Reshaping a nanobody against the repressor NsrR

The surface this nanobody covers on NsrR, a nitrite-sensitive transcriptional repressor from Gammaproteobacteria, is a patchwork of helices, strands and loops. It offers nonpolar side chains, exposed backbone and several positively charged lysines and arginines.

The target sequence is: MRITSFTDYSLRTLMYLANLPADQLSSIKEVSTFYNISQNHMSKVIAQLAKCGYIHTIKGKGGGISLAISPDKIRIGRVIQQLEKKLDGVDCLSSNCPLQPGCKLKIALIKAVESYITTLNEYTLADFVENNEDISYLLQLDPT

The starting nanobody is: EVQLVESGGGLVQAGGSLRLSCVASGISHGIDNMAWYRQPPGNERDWVATITDRGIYPADSVKGRFTVSRDNAKNTLYLQMNSLEPEDTATYYCWDIELGIWGQGTLVTVSS

Here is the predicted structure of the unmutated complex.
């Protein structure tokens, strides 16, 4: 099972913002430049993260983007579940299976996806960013 | 085991006010990081406002008209809706961001 590039960029964006001071805003340009991703693609990522409630956007001059929730309260599995609409393990809408209700394979795949999400929910965003001094250097955050 | 139950929906005239409640039960971490969403008839679920340990963040479409608050002693999230317009007609849901669970929804209808 592989997450989409959209979800990957979303997680990277959250990690980038989590390494910023709580009062510091960033921008689509800063994050897209850091990860070498098109601003058009990043703009879609930011819009979706804002709709999910993970980030706050401030429009206009002096505006930007920041985390809306403390990193230790952002569960990785929840982020993936919110962003990956096809994590049900099987796409029965394209299947003409006449025994779809109670299909044992479908039930097993749904259970596997639930286990995948449960495992990732053992981790918060903070678990991946706060214990690495090098992440601040890699993000080129201005100490001055 | 964990449940979110919205209430307070109903029919209201344009320009009126309504207060929605979302009562949480079975939640050990409390209601610190919650959101309100709404689903207009025939449309996708749309973000309304978020309340977190960092602040309160309304969507632009409701900023200045809707206010989010919570009562931790009652495990209850509130949405105060003022200056209601027909486009505010929707089923309103509360969402626990940490657990990833939705409430059942409460219907709000704003008549012209």
């Amino acid at each position: 099972m592989r997450i989409t590039s959209f979800t990957d960029y979303s997680l990277r964006t959250l990690m980038y913002l989590a390494n910023l001071p709580a009062d510091q805003l960033s921008s689509i340009k800063e994050v897209s430049t850091f990860y070498n991703i098109s601003q058009n693609h990043m703009s879609k990522v930011i819009a979706q993260l804002a709709k999910c409630g993970y980030i706050h956007t401030i429009k206009g001059k002096g505006g930007g983007i920041s985390l809306a929730i403390s990193p230790d309260k952002i569960r990785i599995g929840r982020v993936i579940q919110q962003l990956e609409k096809k994590l049900d393990g099987v796409d029965c809408l394209s299947s003409n299976c006449p025994l779809q209700p109670g299909c044992k394979l479908k039930i097993a795949l749904i259970k596997a996806v639930e286990s995948y999400i449960t495992t990732l929910n053992e981790y918060t965003l903070a678990d991946f960013v706060e214990n690495n001094e090098d992440i601040s250097y890699l993000l080129q955050l201005d100490p001055t | 085991e964990v449940q979110l139950v919205e209430s307070g929906g109903g029919l209201v005239q344009a320009g009126g006010s309504l207060r929605l409640s979302c009562v949480a039960s079975g939640i050990s971490h409390g209601i610190d990081n919650m959101a309100w969403y709404r689903q207009p008839p025939g449309n996708e679920r749309d973000w309304v406002a978020t309340i977190t340990d960092r602040g309160i963040y309304p969507a632009d479409s409701v900023k200045g008209r809707f206010t989010v608050s919570r009562d931790n002693a009652k495990n209850t999230l509130y949405l105060q809706m003022n200056s209601l317009e027909p486009e505010d007609t929707a089923t309103y849901y509360c969402w626990d961001i940490e657990l990833g669970i939705w409430g059942q929804g409460t219907l709000v209808t704003v008549s012209s």

All structures and binding effects here come from computation rather than measurement. Residues are numbered sequentially along each chain, not by an antibody scheme. Every substitution is made in the binder, and each trial builds on the best design so far, called the incumbent.

At the start, the binder's CDR1 and CDR2 loops lie against the target loop containing A68, I69 and S70, while CDR3 reaches from target Y54 and I69 to K73, R78 and Q82. The framework helps too: binder Y37 and W47 meet target K51, and binder D60 forms a salt bridge with target K59.

Binder N33 in CDR1 rests against target I69, and the backbone of binder L99 in CDR3 hydrogen-bonds to target R78. Do you expect N33A with L99Y to leave the target bound more firmly than the starting design does? No, less firmly, by prediction. The variant has no reliable modelled placement, so contacts cannot tell us whether the smaller alanine or the bulkier tyrosine is responsible.

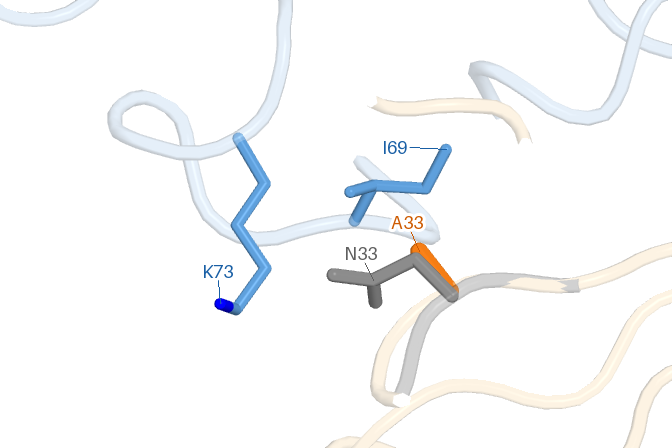
N33A is shown near target I69 and K73, with the old side chain gray, the new one orange and target residues blue. Each close-up shows one of several predicted models, with close polar atoms joined by dashes; some don't hold up in repeat predictions, and the text doesn't count them.

Binder R54 in CDR2 lies along target A68 and I69, sharing the latter with binder N33. Is N33I with R54H an improvement or a regression in predicted binding? A large regression. No dependable pose emerges. A branched isoleucine may crowd the target loop, or histidine may lack arginine's reach, but the trial does not separate them.

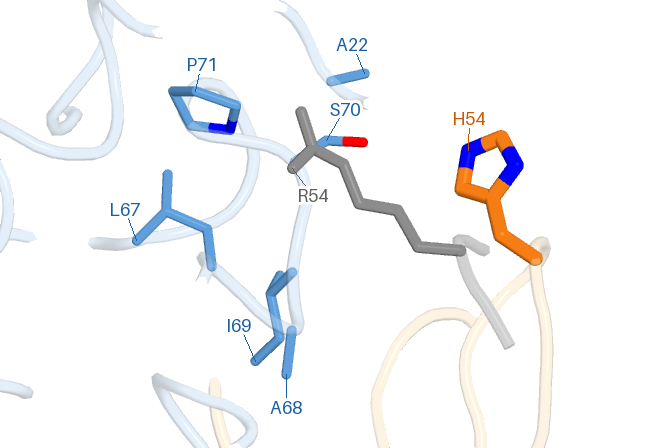
R54H is overlaid on the earlier design's pose, beside target A22 and L67 through P71.

Binder W95 in CDR3 leans on target Q82. Does W95L, together with N33R at the contact with target I69, bring about stronger binding? No, predicted binding weakens sharply. The binder's position becomes uncertain. Plausibly, leucine covers less surface than tryptophan, while a long, positive arginine is unwelcome near target K73.

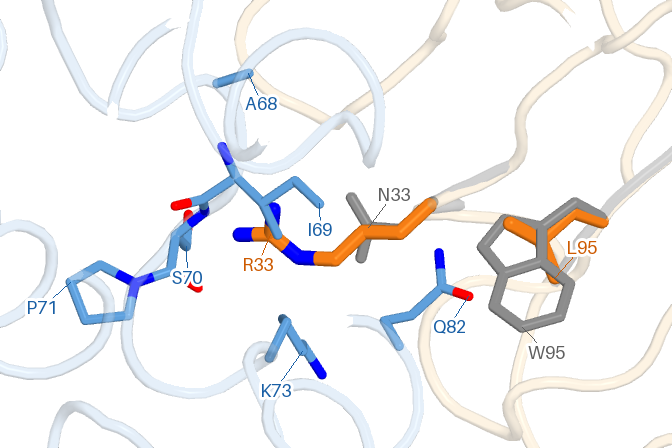
N33R and W95L are overlaid on the earlier design's pose, with target residues including I69, K73 and Q82.

Is N33F alone, replacing the amide beside target I69 with an aromatic ring, predicted to improve on the incumbent? No, it is a long step backward. The complex cannot be modelled with confidence, and here a single substitution is responsible. A nonpolar ring might seem a natural partner for isoleucine, so the likely problem is lack of room.

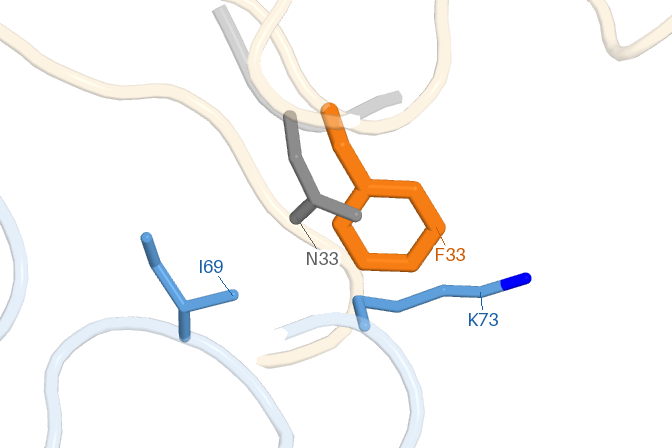
N33F is shown with target I69 and K73.

Binder D53 hydrogen-bonds to target S70, next to where binder R54 meets target A68 and I69. Does D53S with R54Y strengthen binding? No, computed binding gets much weaker. There is no trustworthy pose to inspect. The pair removes a charged hydrogen-bond acceptor and trades a flexible chain for a rigid ring, either of which could spoil the fit of CDR2.

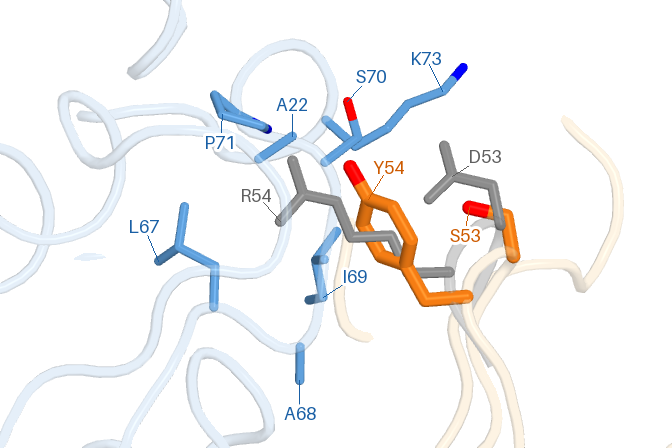
D53S and R54Y are shown with target residues including A68, I69, S70 and K73.

Binder I97 in CDR3 nestles against target Y54 and I69. Would you say I97L leaves the target bound more firmly? No, about as firmly in the prediction, so the incumbent stays. Leucine touches target G53 instead, suggesting that one modest nonpolar contact replaces another of similar worth.

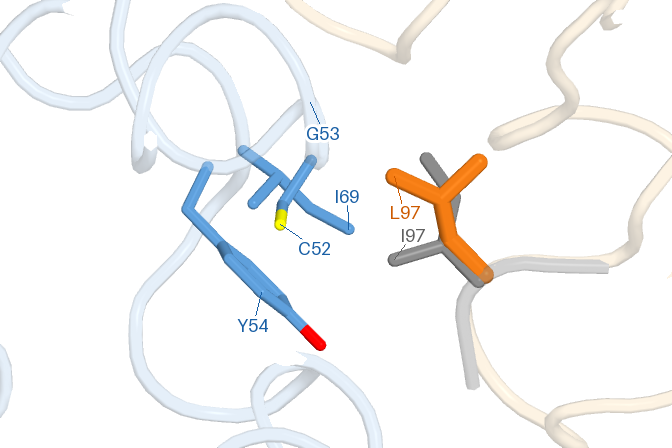
I97L is shown among target C52, G53, Y54 and I69.

Binder T52 in CDR2 hydrogen-bonds to the backbone of target A68 and touches both that residue and I69. In terms of predicted binding, is T52N an improvement or a regression? A severe regression. The variant finds no convincing placement. Asparagine can also form hydrogen bonds, but its longer amide probably fits poorly where a hydroxyl sits close to the target backbone.

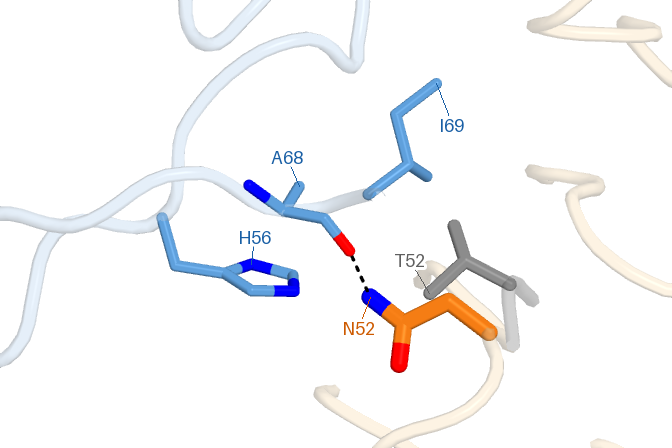
T52N is shown with target H56, A68 and I69.

Binder L99 holds target R78 through a backbone hydrogen bond. Does L99N bring about stronger binding? No, modelled binding roughly matches the incumbent's, and the substitution is not kept. Asparagine preserves the bond, and binder D53 gains one to the backbone of target S70. A contact made through the main chain presumably has little need of leucine in particular.

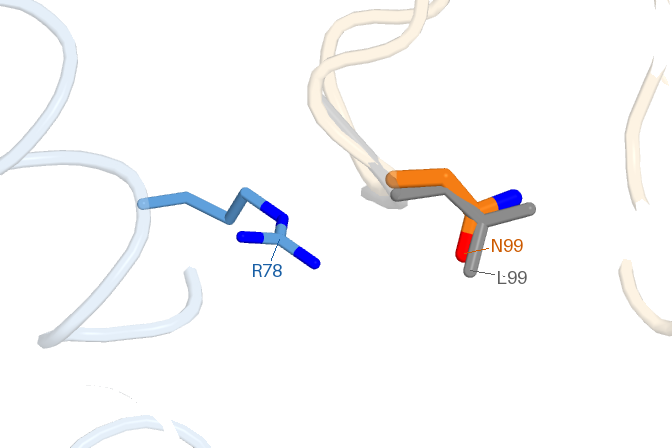
L99N is shown beside target R78.

Binder H29 in CDR1 has no lasting contact with the target, whereas binder N33 touches target I69. Is H29S with N33P predicted to be an improvement? Yes, an improvement, and both enter the incumbent. Binder S29 still has no steady partner, but P33 meets target I69 and K73, and binder E98 gains contact and a salt bridge with target R75. Compact, rigid proline may fill the space while steadying CDR1, although a contribution from serine cannot be excluded.

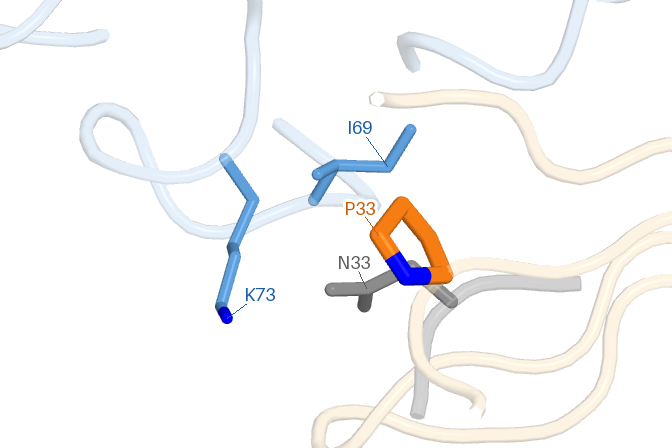
N33P is shown with target I69 and K73.

Binder T52 bonds to the backbone of target A68, and binder L99 to target R78. Does T52R with L99T strengthen binding? No, predicted binding gets far weaker. No reliable arrangement results. Given the earlier asparagine trial, an oversized residue at binder position 52 is the likelier cause, but L99T is not tested alone.

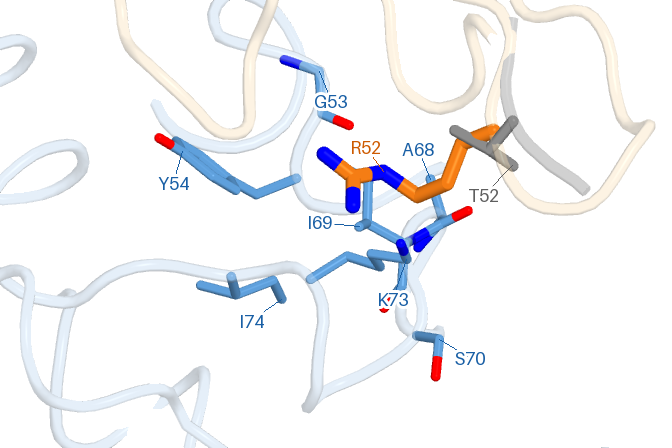
T52R is overlaid on the earlier design's pose, with target residues including Y54, A68, I69 and S70.

Binder P33 now sits against target I69 and K73, while binder L99 still bonds to target R78. Do you think P33F with L99Y leaves the target bound more firmly? No, much less firmly, as computed. The pose is again uncertain. This agrees with limited room at binder position 33, though the tyrosine may add a cost of its own.

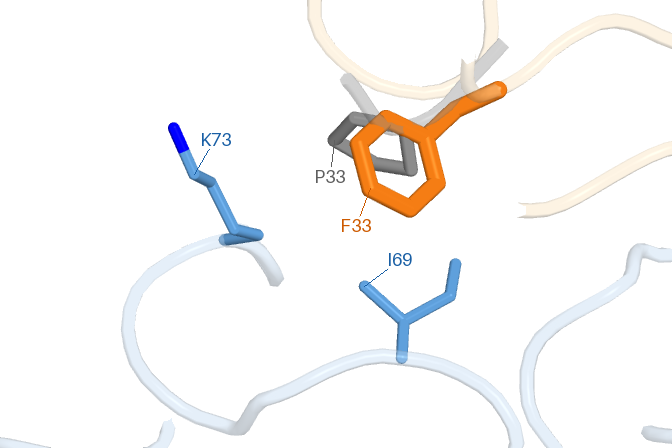
P33F is shown with target I69 and K73.

Consider again binder T52, against target A68 and I69, and binder L99, bonded to target R78. Is T52S with L99K an improvement or a regression in predicted binding? An improvement, and both are carried forward. Serine keeps the hydrogen bond to the target A68 backbone and the contact with I69, and lysine keeps the backbone bond to target R78. Binder R54 gains contacts with target L67 and S70, while binder E44 loses a salt bridge to target K85. Shedding threonine's methyl group may let CDR2 settle closer, but the credit belongs to the pair.

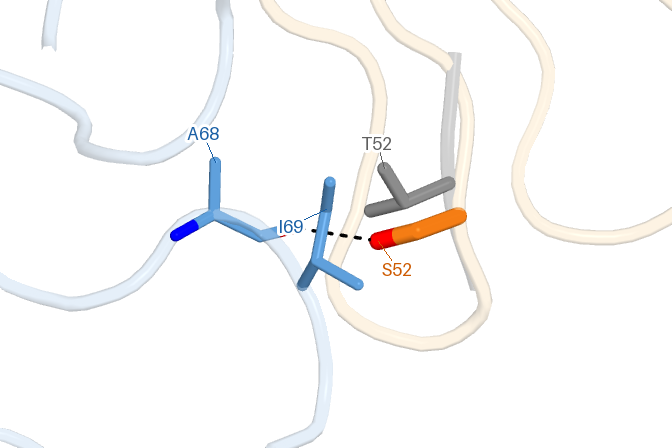
T52S is shown beside target A68 and I69.

In this incumbent, binder I97 touches target I69. Does I97Y bring about stronger binding? Yes, stronger binding is predicted, and tyrosine is kept. It lies against target Y54 and I69 and hydrogen-bonds to the backbone of target C52, although binder E98 loses contact with target K73. Tyrosine probably suits the site because its ring covers nonpolar surface while its hydroxyl reaches a polar partner.

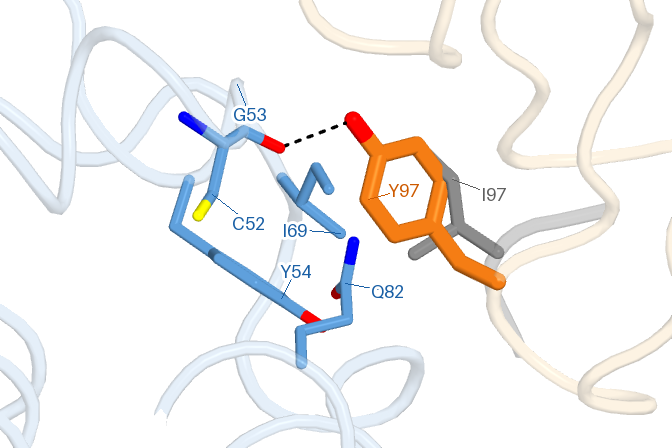
I97Y is shown among target C52, G53, Y54, I69 and Q82.

Binder Y57 in CDR2 rests on target H56 and A68, and binder Y97 meets target C52, Y54 and I69. Is Y57H with Y97M predicted to improve on the incumbent? No, it is a step backward. Both new residues keep their packing partners, and binder E98 gains contact with target R75. However, methionine cannot replace the bond to the target C52 backbone, and binder Y37 loses its bond there too. Those losses may explain the decline, though the smaller histidine could also matter.

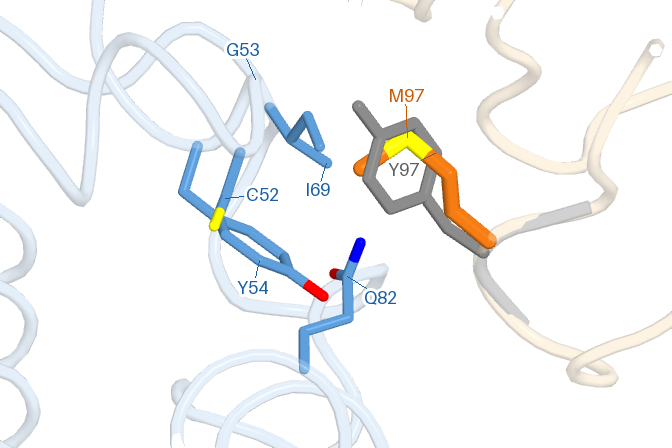
Y97M is shown among target C52, G53, Y54, I69 and Q82.

Binder E98 forms a salt bridge with target R75 and a backbone hydrogen bond to target R78, while binder Y97 bonds to target C52. Does Y97H with E98L strengthen binding? No, modelled binding gets weaker. Histidine retains tyrosine's bond and its contacts with target Y54 and I69. Leucine touches target K73 and R75 but makes neither of glutamate's polar interactions, a likely cost that a new contact between binder W95 and target R78 does not seem to repay.

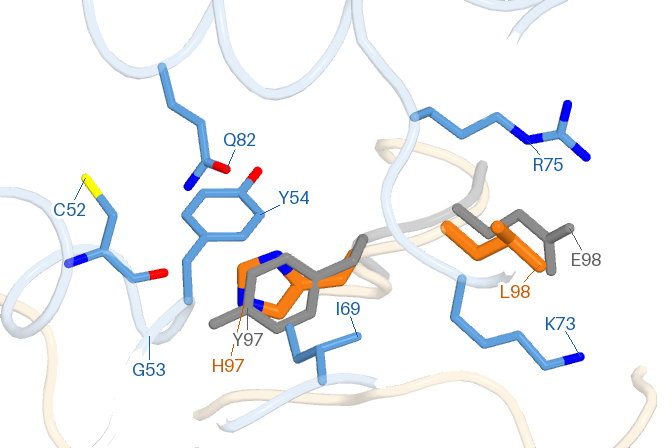
Y97H and E98L are shown with target residues including C52, Y54, I69, K73 and R75.

Binder G100 only grazes target R78, while binder E98 engages target R75 and R78. Do you expect E98D with G100A to leave the target bound more firmly? No, less firmly, by prediction. Aspartate keeps the salt bridge and alanine touches target R78, but binder positions 98 and 99 both lose their backbone bonds to that arginine. The shorter acid or the added methyl group may pull CDR3 out of alignment.

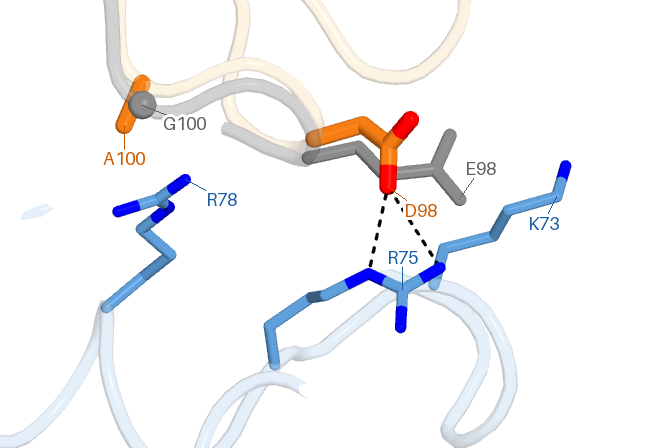
E98D and G100A are shown with target K73, R75 and R78.

With binder E98 again paired with target R75 and binder G100 skimming target R78, is E98D with G100R an improvement or a regression in predicted binding? A large regression. Aspartate switches its salt bridge to target K73, and arginine lies against target R75 and N121. Binder W47 gains target A50, and binder W95 moves from target Q82 to R78. Binder S52 loses target I69, and binder K99 loses its bond to target R78. A bulky positive residue among the target's arginines plausibly shifts the whole interface.

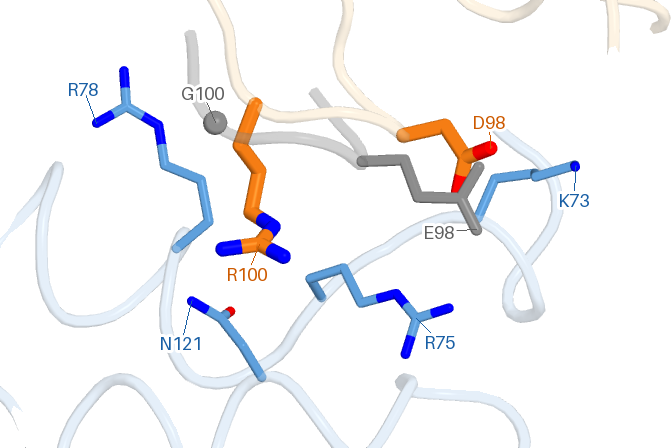
E98D and G100R are shown with target K73, R75, R78 and N121.

The best design overall carries H29S, N33P, T52S, I97Y and L99K. It is predicted to bind far better than the start, with a confidently modelled interface.

Its sequence is: EVQLVESGGGLVQAGGSLRLSCVASGISSGIDPMAWYRQPPGNERDWVATISDRGIYPADSVKGRFTVSRDNAKNTLYLQMNSLEPEDTATYYCWDYEKGIWGQGTLVTVSS

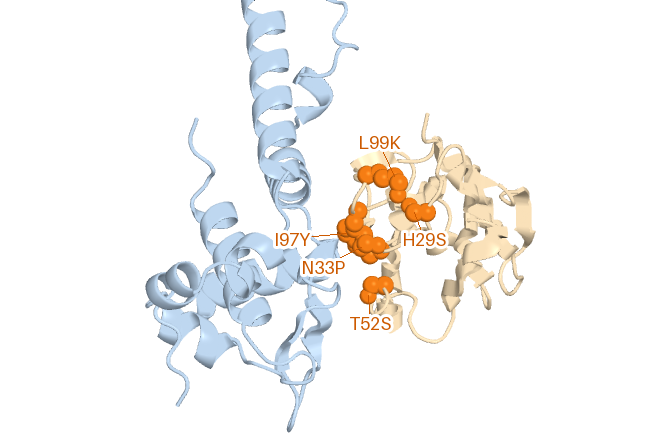
The final complex shows the target in pale blue and the binder in pale orange, with side chains that differ from the start as orange spheres.

The predictions favor a binder that surrounds target I69 closely and hydrogen-bonds to the nearby backbone. That means compact proline at binder position 33 and a small hydroxyl residue at 52, although proline and serine each arrive with a companion substitution. The clearest single gain is tyrosine at 97, which covers target Y54 and I69 and reaches the C52 backbone.

Around this center, the favored design keeps binder D53, R54 and Y57 along target H56 and L67 through S70, W95 against target Q82, and the framework contacts of Y37 and W47. Acidic binder residues D32, D60 and E98 answer target K73, K59 and R75, respectively. Binder position 99 accepts leucine, asparagine or lysine, apparently because its backbone makes the bond. The predictions argue against bulky residues at 33, longer ones at 52, and changes around E98 and G100 that cost CDR3 its backbone hold on target R78.